A surface that mixes exposed hydrophobic side chains with charged ones poses a double problem: a binder must cover the nonpolar patches without depriving nearby polar groups of partners. The site studied here, on S-adenosylmethionine decarboxylase from a Paracoccaceae bacterium, presented such a mixture across its helices and adjoining loops. The binder was a nanobody, numbered sequentially along its chain rather than by an antibody convention. All structures were computational predictions, and every effect was calculated from the modelled interface rather than measured.

Target sequence: MHSHILLKATLDASNPLLTNTVFGSSFLIEWIRMNGMNIIGKPVMHKFETQKDCVNKPGGISGIALLCESHVSIHTYPEIQTIYADMFSCKILDKEKNLSFIKRYEPKSMDFDLIFRN

Starting nanobody: QVQLQESGGGLVQAGGSLRLTCALSERYFRFMSVGWFRQPPGKEREFVASLRGVLGEIHYTDSVKGRFTISRDNAENTLYLQMNSLKTEDTAVYYCAAQPAAGEFREDTVDYWGQGTQVTVSS

Structure prediction before any mutation:
């Protein structure tokens, strides 16, 4: 059985998770670690500039981290103060522990789903 | 611009206590790794204690374990170091330190330093 967390959240405009790859990388690493999992290598992070490389993401970041048969990712959209993140895991994840972790980032609103996949 | 300012240093007799305070200007200080280093007279600056990342994992150097307690107040953007059972070898300039990244808290990974506060422990 695999678990999948789907997260959409809004943050305060000045929240560094929206724009800073170091905070983004730390978010992914700590999210993995709090679930008792180990990252393979380090997160791959990208900071988006004003070019037309991706729709409406100036100043945003994207990141992904690999685990054994698993991953975690984040995409941010500073202009709408929004993050999208997911965690796909071969472990059974605890909803309340993961919600508690996300709440430390002080979201203004949150859509959080935990899905079990057979 | 992150700014750190220490206070609470001074002169104290061996066996006594002091509480160091560090005010941080960073609004999202709770996302950071924060901690304390010290520089004894004539020695290099050395790690004392840290709260690492959002998870807040606590680490102490062996020589202060059980005597010092690190804590933070997220509402006040304040980091504390409670120092009990002070020894003359605890005499040093104490520095507040911060870094954005989670992980090991070393002098070469710290991005922001306070100016230091003198702690002198007399026998």
């Amino acid at each position: 059985m695999h678990s999948h967390i789907l997260l959409k959240a809004t943050l305060d405009a000045s929240n560094p998770l929206l724009t800073n790859t170091v905070f983004g990388s730390s978010f992914l690493i700590e999210w993995i670690r709090m679930n008792g999992m180990n990252i393979i290598g380090k997160p791959v992070m990208h900071k988006f500039e004003t070019q037309k490389d991706c729709v409406n993401k100036p100043g945003g970041i994207s990141g992904i981290a690999l685990l054994c048969e698993s991953h975690v990712s984040i995409h941010t959209y500073p202009e709408i103060q929004t993050i999208y993140a997911d965690m796909f895991s071969c472990k059974i994840l605890d909803k309340e522990k993961n919600l508690s972790f996300i709440k430390r980032y002080e979201p203004k609103s949150m859509d959080f789903d935990l899905i079990f996949r057979n | 611009q992150v700014q750190l300012q220490e206070s609470g240093g001074g002169l104290v007799q061996a066996g006594g206590s002091l509480r160091l305070t560090c005010a941080l200007s960073e609004r999202y200080f709770r996302f950071m790794s924060v901690g304390w280093f010290r520089q004894p007279p004539g020695k290099e600056r050395e790690f004392v204690a840290s709260l690492r990342g959002v998870l807040g994992e606590i680490h102490y150097t062996d020589s202060v374990k059980g005597r010092f307690t690190i804590s933070r107040d997220n509402a006040e953007n304040t980091l504390y170091l409670q120092m009990n059972s002070l020894k003359t070898e605890d005499t040093a300039v104490y520095y507040c330190a911060a870094q954005p990244a989670a992980g090991e808290f070393r002098e070469d990974t710290v991005d922001y330093w306070g100016q230091g506060t003198q702690v002198t422990v007399s026998s």

In the starting model, the nanobody's first binding loop, CDR1, lay against the target's Ser14, Asn15, Pro16, Phe23, Tyr105 and Glu106. In CDR2, Val54 and Leu55 made backbone hydrogen bonds to the target's Glu30 and Arg104, while CDR3 reached its Phe23, Ser26 and Glu30. Each step was compared with the baseline, the best design up to that point.

## Step 1: position 57

Changing glutamate 57 to tryptophan in CDR2 caused a large predicted loss. The glutamate had only grazed the target's Arg33, and the variant could not be placed reliably on the target. Replacing an acid near an arginine with a bulky ring may have been unfavorable, but no dependable contacts were available to show why.

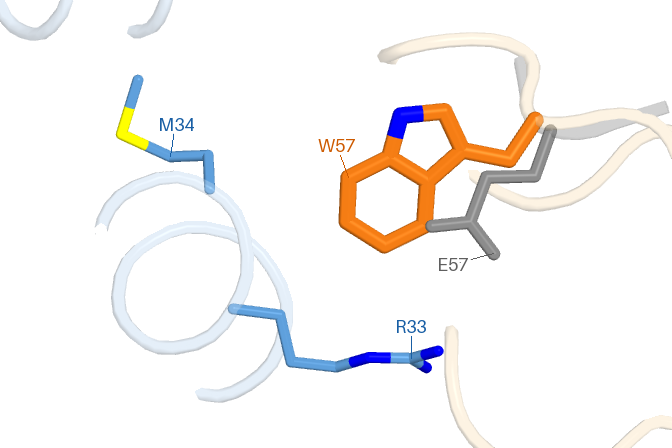
Glutamate 57 to tryptophan near the target's Arg33 and Met34, with the old side chain gray, the new one orange and target residues blue. In every panel, a dashed line is a polar contact in that particular model; the description keeps to bonds found in a majority of the models.

## Step 2: position 100

The substitution of proline 100 to lysine in CDR3 brought a predicted gain and entered the baseline. Proline had rested on the target's Phe23, whereas lysine covered Val22 as well. Although charged at its tip, lysine has a long hydrocarbon stem, which plausibly lay across this nonpolar patch while leaving the amine in water.

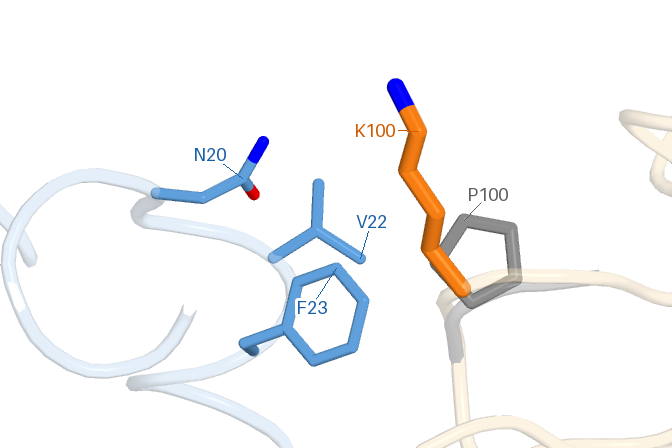
Proline 100 to lysine, with the target's Asn20, Val22 and Phe23.

## Step 3: position 53

A large predicted loss followed the change of glycine 53 to glutamate in CDR2. Glycine had brushed the target's Glu30, and glutamate merely brushed Arg104. The neighboring Val54 lost its backbone hydrogen bond to Glu30 and its packing against Arg104, and the binder's Arg27 lost a salt bridge to the target's Asp12. The loop may have needed glycine's compactness or flexibility, or the added acid may have been repelled by Glu30.

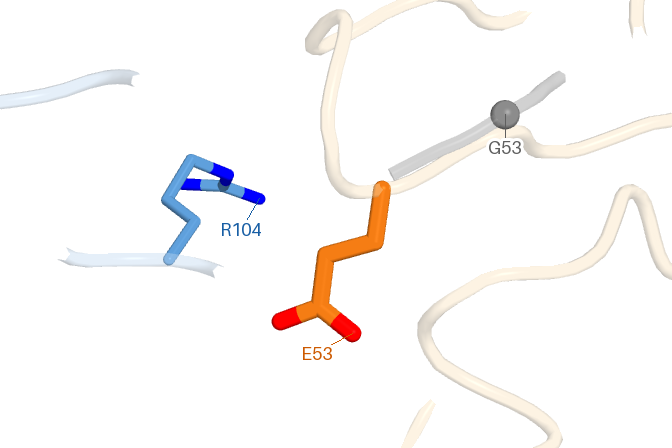
Glycine 53 to glutamate near the target's Arg104, with the old binder superimposed on the new pose.

## Step 4: position 54

Valine 54 to arginine, also in CDR2, gave a predicted loss. Arginine kept valine's backbone bonds and its packing on the target's Arg104 and Tyr105, and added a hydrogen bond to the Arg104 backbone. However, the binder's Phe31 came away from the target's Phe23, suggesting that accommodating the longer side chain cost more than the new bond returned.

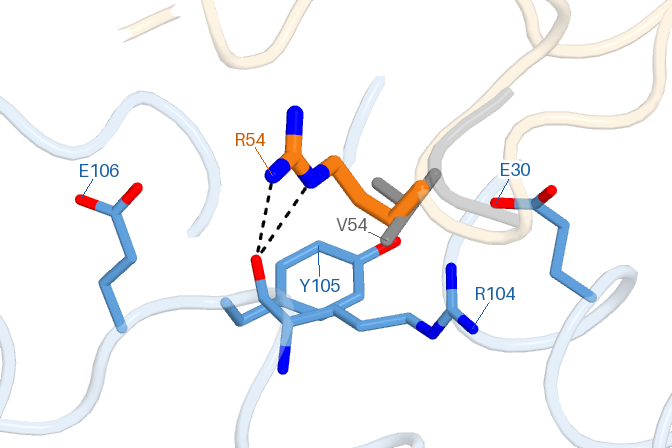
Valine 54 to arginine, with the target's Glu30, Arg104, Tyr105 and Glu106.

## Step 5: position 100

Changing lysine 100 to valine produced a predicted loss. Both side chains lay against the target's Val22 and Phe23, so the contacts did not explain the difference. Lysine's reach or charge may have mattered, and it was retained.

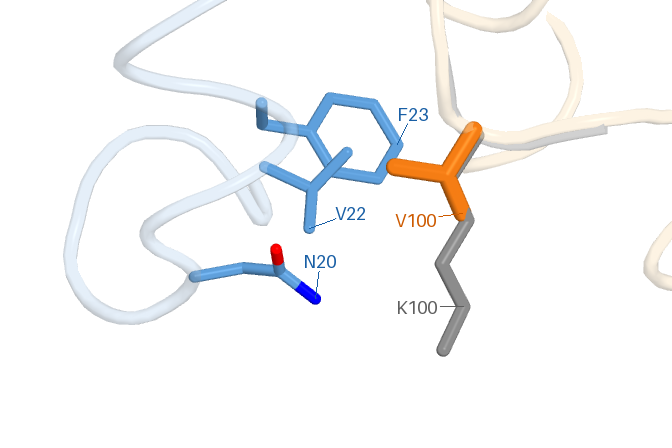
Lysine 100 to valine beside the target's Asn20, Val22 and Phe23.

## Step 6: position 31

With phenylalanine 31 to leucine in CDR1 came a predicted gain, and the substitution was carried forward. Leucine gave up the ring's contact with the target's Asn15 but still nestled against Pro16, Phe23 and Tyr105. A smaller, more adaptable hydrophobic side chain perhaps fitted more comfortably among these rings.

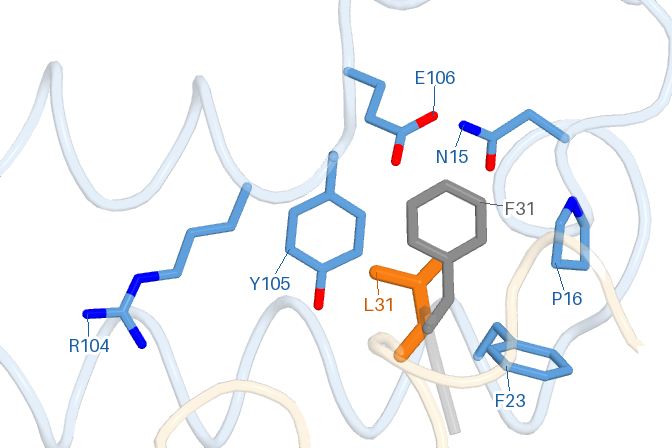
Phenylalanine 31 to leucine, with the target's Asn15, Pro16, Phe23, Arg104, Tyr105 and Glu106.

## Step 7: position 103

Glycine 103 to aspartate in CDR3 left predicted binding essentially unchanged. Neither residue made a persistent contact with the target, so the added charge apparently found no partner. The baseline kept glycine.

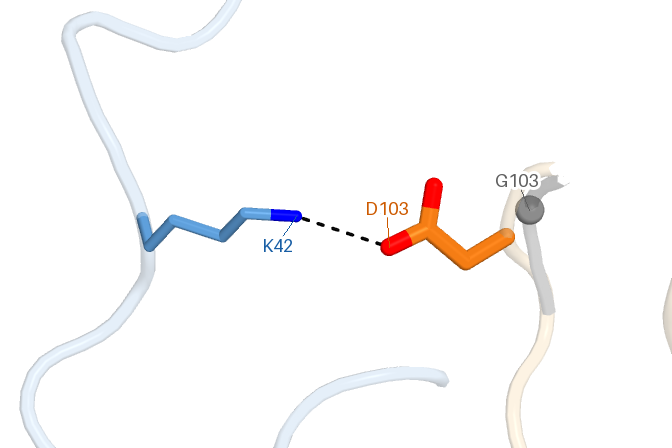
Glycine 103 to aspartate, with the target's Lys42.

## Step 8: position 102

Neither a predicted gain nor a loss emerged from alanine 102 to valine in CDR3. Valine preserved the backbone hydrogen bond to the target's Ser26 and the packing on Glu30, and also leaned on Ser26 and Ile29. The wider contact brought no evident benefit, and alanine stayed.

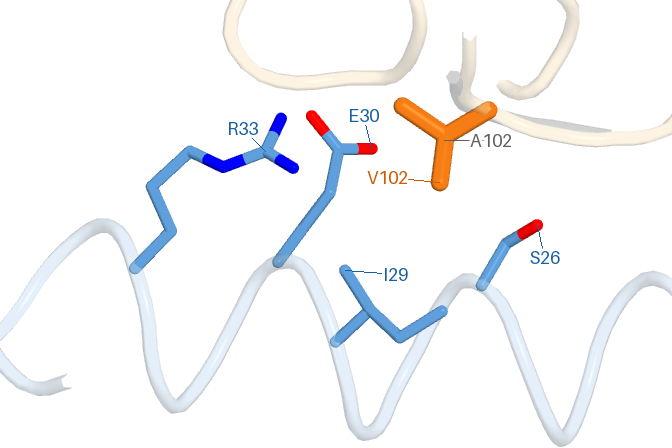
Alanine 102 to valine, with the target's Ser26, Ile29, Glu30 and Arg33.

## Step 9: position 52

The change of arginine 52 to tyrosine in CDR2 led to a predicted loss. Both residues only skimmed the target's Glu30, and the binder's Val54 even gained packing on the target's Phe101. The contacts offered no explanation, although the ring might have sat poorly within the nanobody itself.

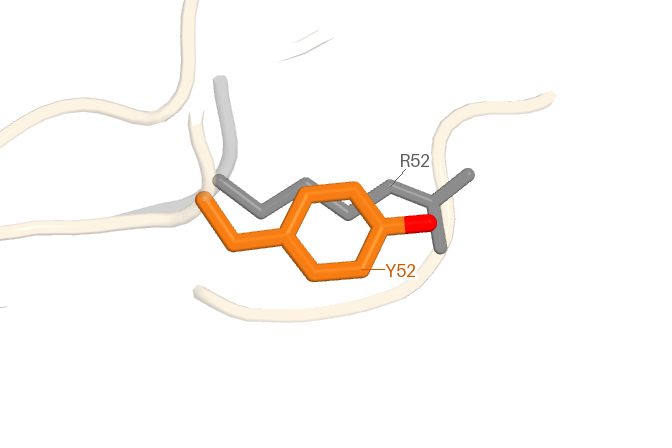
Arginine 52 to tyrosine, with no target residue near enough to be drawn.

## Step 10: position 54

Valine 54 to proline resulted in a large predicted loss. Proline still touched the target's Arg104 and Tyr105, and now rested on Glu30, but the backbones of both binder residues 54 and 55 lost their hydrogen bonds to that glutamate. Proline has no amide hydrogen to donate and restricts the backbone, which probably explained this. CDR1 also slipped from the target's Ser14 and, at Leu31, from Pro16; new CDR3 contacts with Ser26 and Ile29 did not compensate.

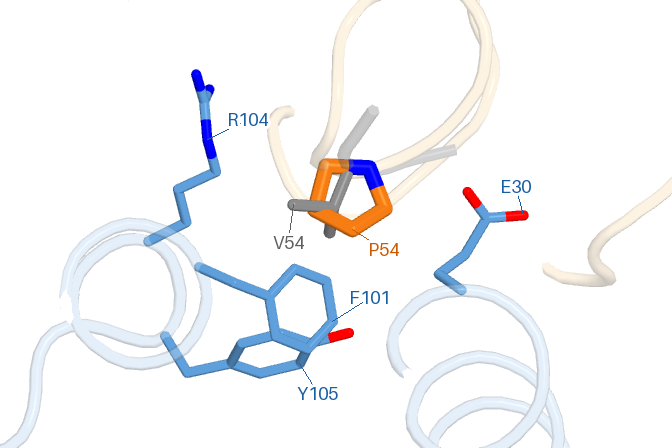
Valine 54 to proline, with the target's Glu30, Phe101, Arg104 and Tyr105.

## Step 11: position 54

Predicted binding held level on changing valine 54 to threonine, and valine remained in the baseline. Threonine reproduced the backbone bonds to the target's Glu30 and Arg104 and the packing on Arg104 and Tyr105. Since the two side chains are nearly identical in shape, size seemed to matter more here than strict hydrophobicity.

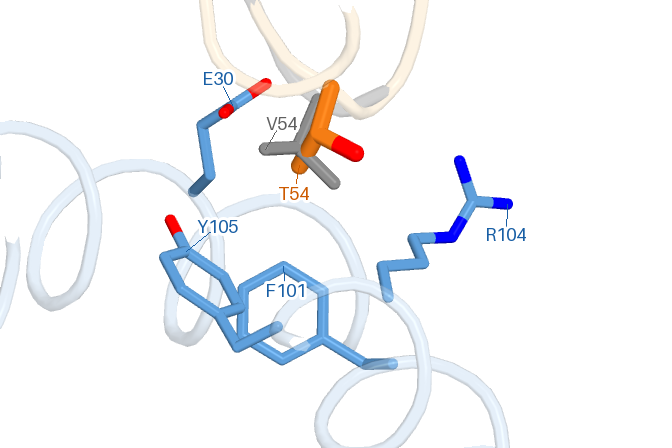
Valine 54 to threonine, with the target's Glu30, Phe101, Arg104 and Tyr105.

## Step 12: positions 34, 52 and 104

Three binder substitutions, valine 34 to serine, arginine 52 to leucine and glutamate 104 to aspartate, together yielded a predicted gain, and all joined the baseline. Positions 34 in CDR1 and 104 in CDR3 had no lasting target contact before or after, and position 52 remained at the fringe of the target's Glu30. Elsewhere, the binder's Arg27 gained a hydrogen bond to the target's Ser14. An indirect effect on the loops was plausible, but no single substitution could be credited.

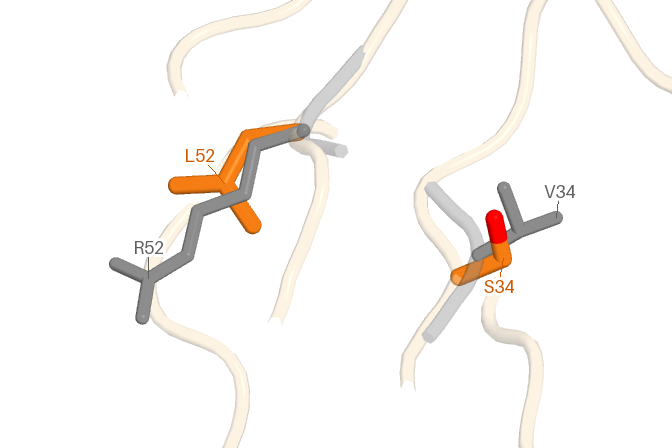
Arginine 52 to leucine and valine 34 to serine, with no target residue within drawing range.

## Step 13: positions 54, 100 and 102

Combining valine 54 to isoleucine, lysine 100 to tyrosine and alanine 102 to threonine gave a predicted loss. Isoleucine kept valine's contacts. Tyrosine extended to the target's Pro16 and Asn20 and made a backbone bond to Ser26, while threonine added Ile29. Yet the binder's Arg27, Leu31 and Met32 parted from the target's Ser14, Pro16 and Phe23, respectively, and its Arg72 approached the like-charged target Arg104. The added bulk may collectively have displaced CDR1.

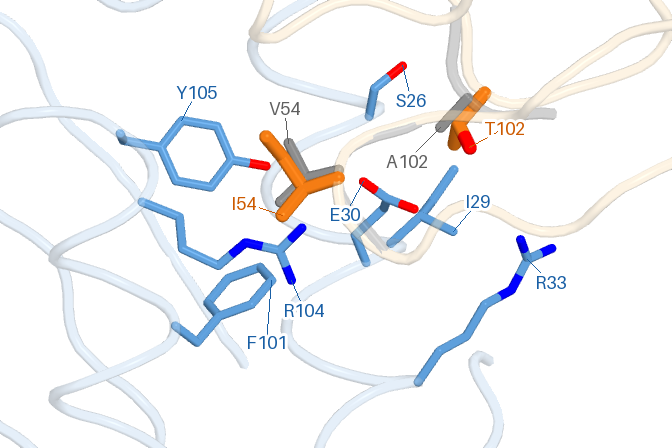
Valine 54 to isoleucine and alanine 102 to threonine, with the target's Ser26, Ile29, Glu30, Arg33, Phe101, Arg104 and Tyr105.

## Step 14: position 54

The predicted loss from valine 54 to phenylalanine was large. This residue no longer hydrogen-bonded to the target's Arg104 or packed on Tyr105. The binder's Leu55 left the target's Arg33 and Phe101, and Leu31 left Pro16, despite new polar contacts from CDR1 to Glu106 and the Arg104 backbone. The ring was probably too large to let the loop seat closely.

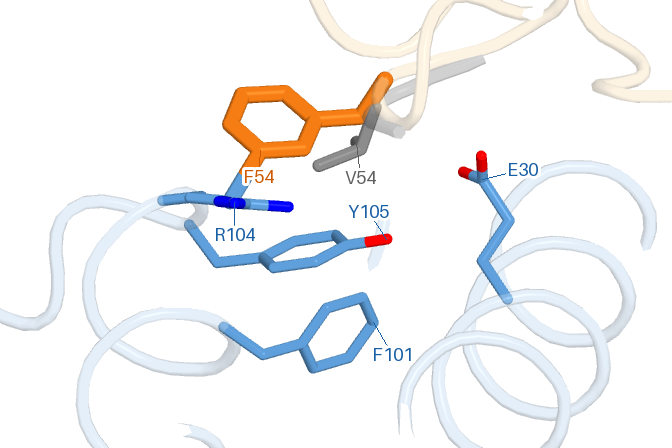
Valine 54 to phenylalanine, with the target's Glu30, Phe101, Arg104 and Tyr105.

## Step 15: position 55

Leucine 55 to phenylalanine in CDR2 incurred a large predicted loss. The ring kept leucine's packing on the target's Glu30, Met34 and Phe101, but the Arg33 contact and the backbone bond to Glu30 disappeared. A new bond from the binder's Arg30 to the target's Arg104 backbone did not offset this. The bulkier side chain likely pushed the loop backbone out of position.

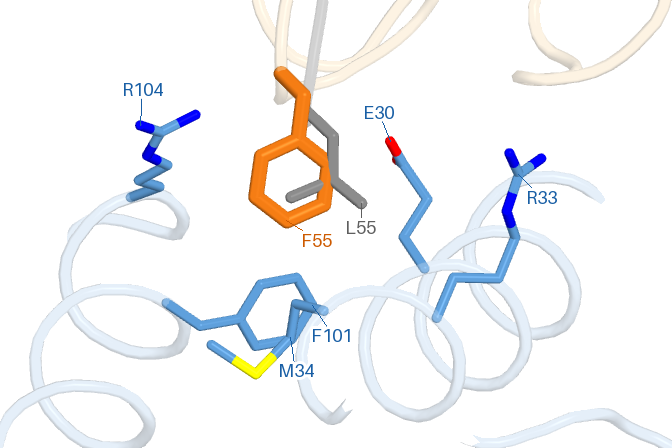
Leucine 55 to phenylalanine, with the target's Glu30, Arg33, Met34, Phe101 and Arg104.

## The resulting design and the site's preferences

The best design, from step 12, carried Leu31, Ser34, Leu52, Lys100 and Asp104. It showed a large predicted gain over the start, and its interface was modelled with confidence.

Final nanobody: QVQLQESGGGLVQAGGSLRLTCALSERYFRLMSSGWFRQPPGKEREFVASLLGVLGEIHYTDSVKGRFTISRDNAENTLYLQMNSLKTEDTAVYYCAAQKAAGDFREDTVDYWGQGTQVTVSS

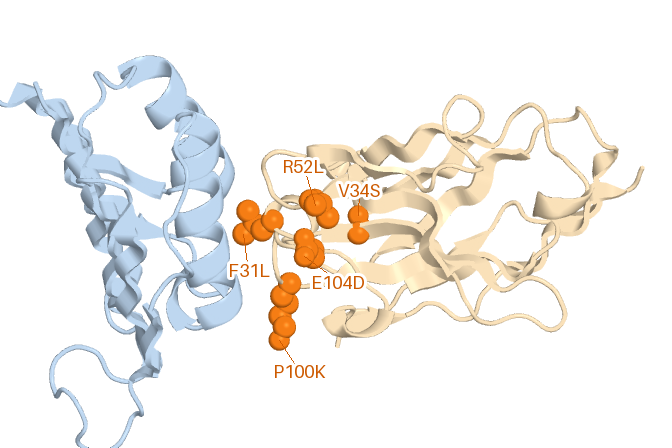
The final complex, with the target pale blue, the binder pale orange and side chains that differ from the start as orange spheres.

The predictions favored a compact CDR2 whose backbone could hydrogen-bond to the target's Glu30 and Arg104: glycine at binder position 53, valine or threonine at 54, and leucine at 55 against the target's Met34 and Phe101. Around the target's Phe23, they favored leucine over phenylalanine at binder position 31 and lysine over proline or valine at 100. Alanine sufficed at 102, where the backbone bonded to the target's Ser26.

In the final model, salt bridges joined the binder's Arg27, Arg30 and Glu57 to the target's Asp12, Glu106 and Arg33, while the binder's Tyr28 and Met32 covered Pro16 and Phe23, although of these positions only 57 was varied. The predictions disfavored aromatic residues at binder positions 52, 54, 55 and 57, glutamate at 53, proline or arginine at 54, and extra contacts acquired at the expense of the CDR2 backbone bonds or CDR1 packing.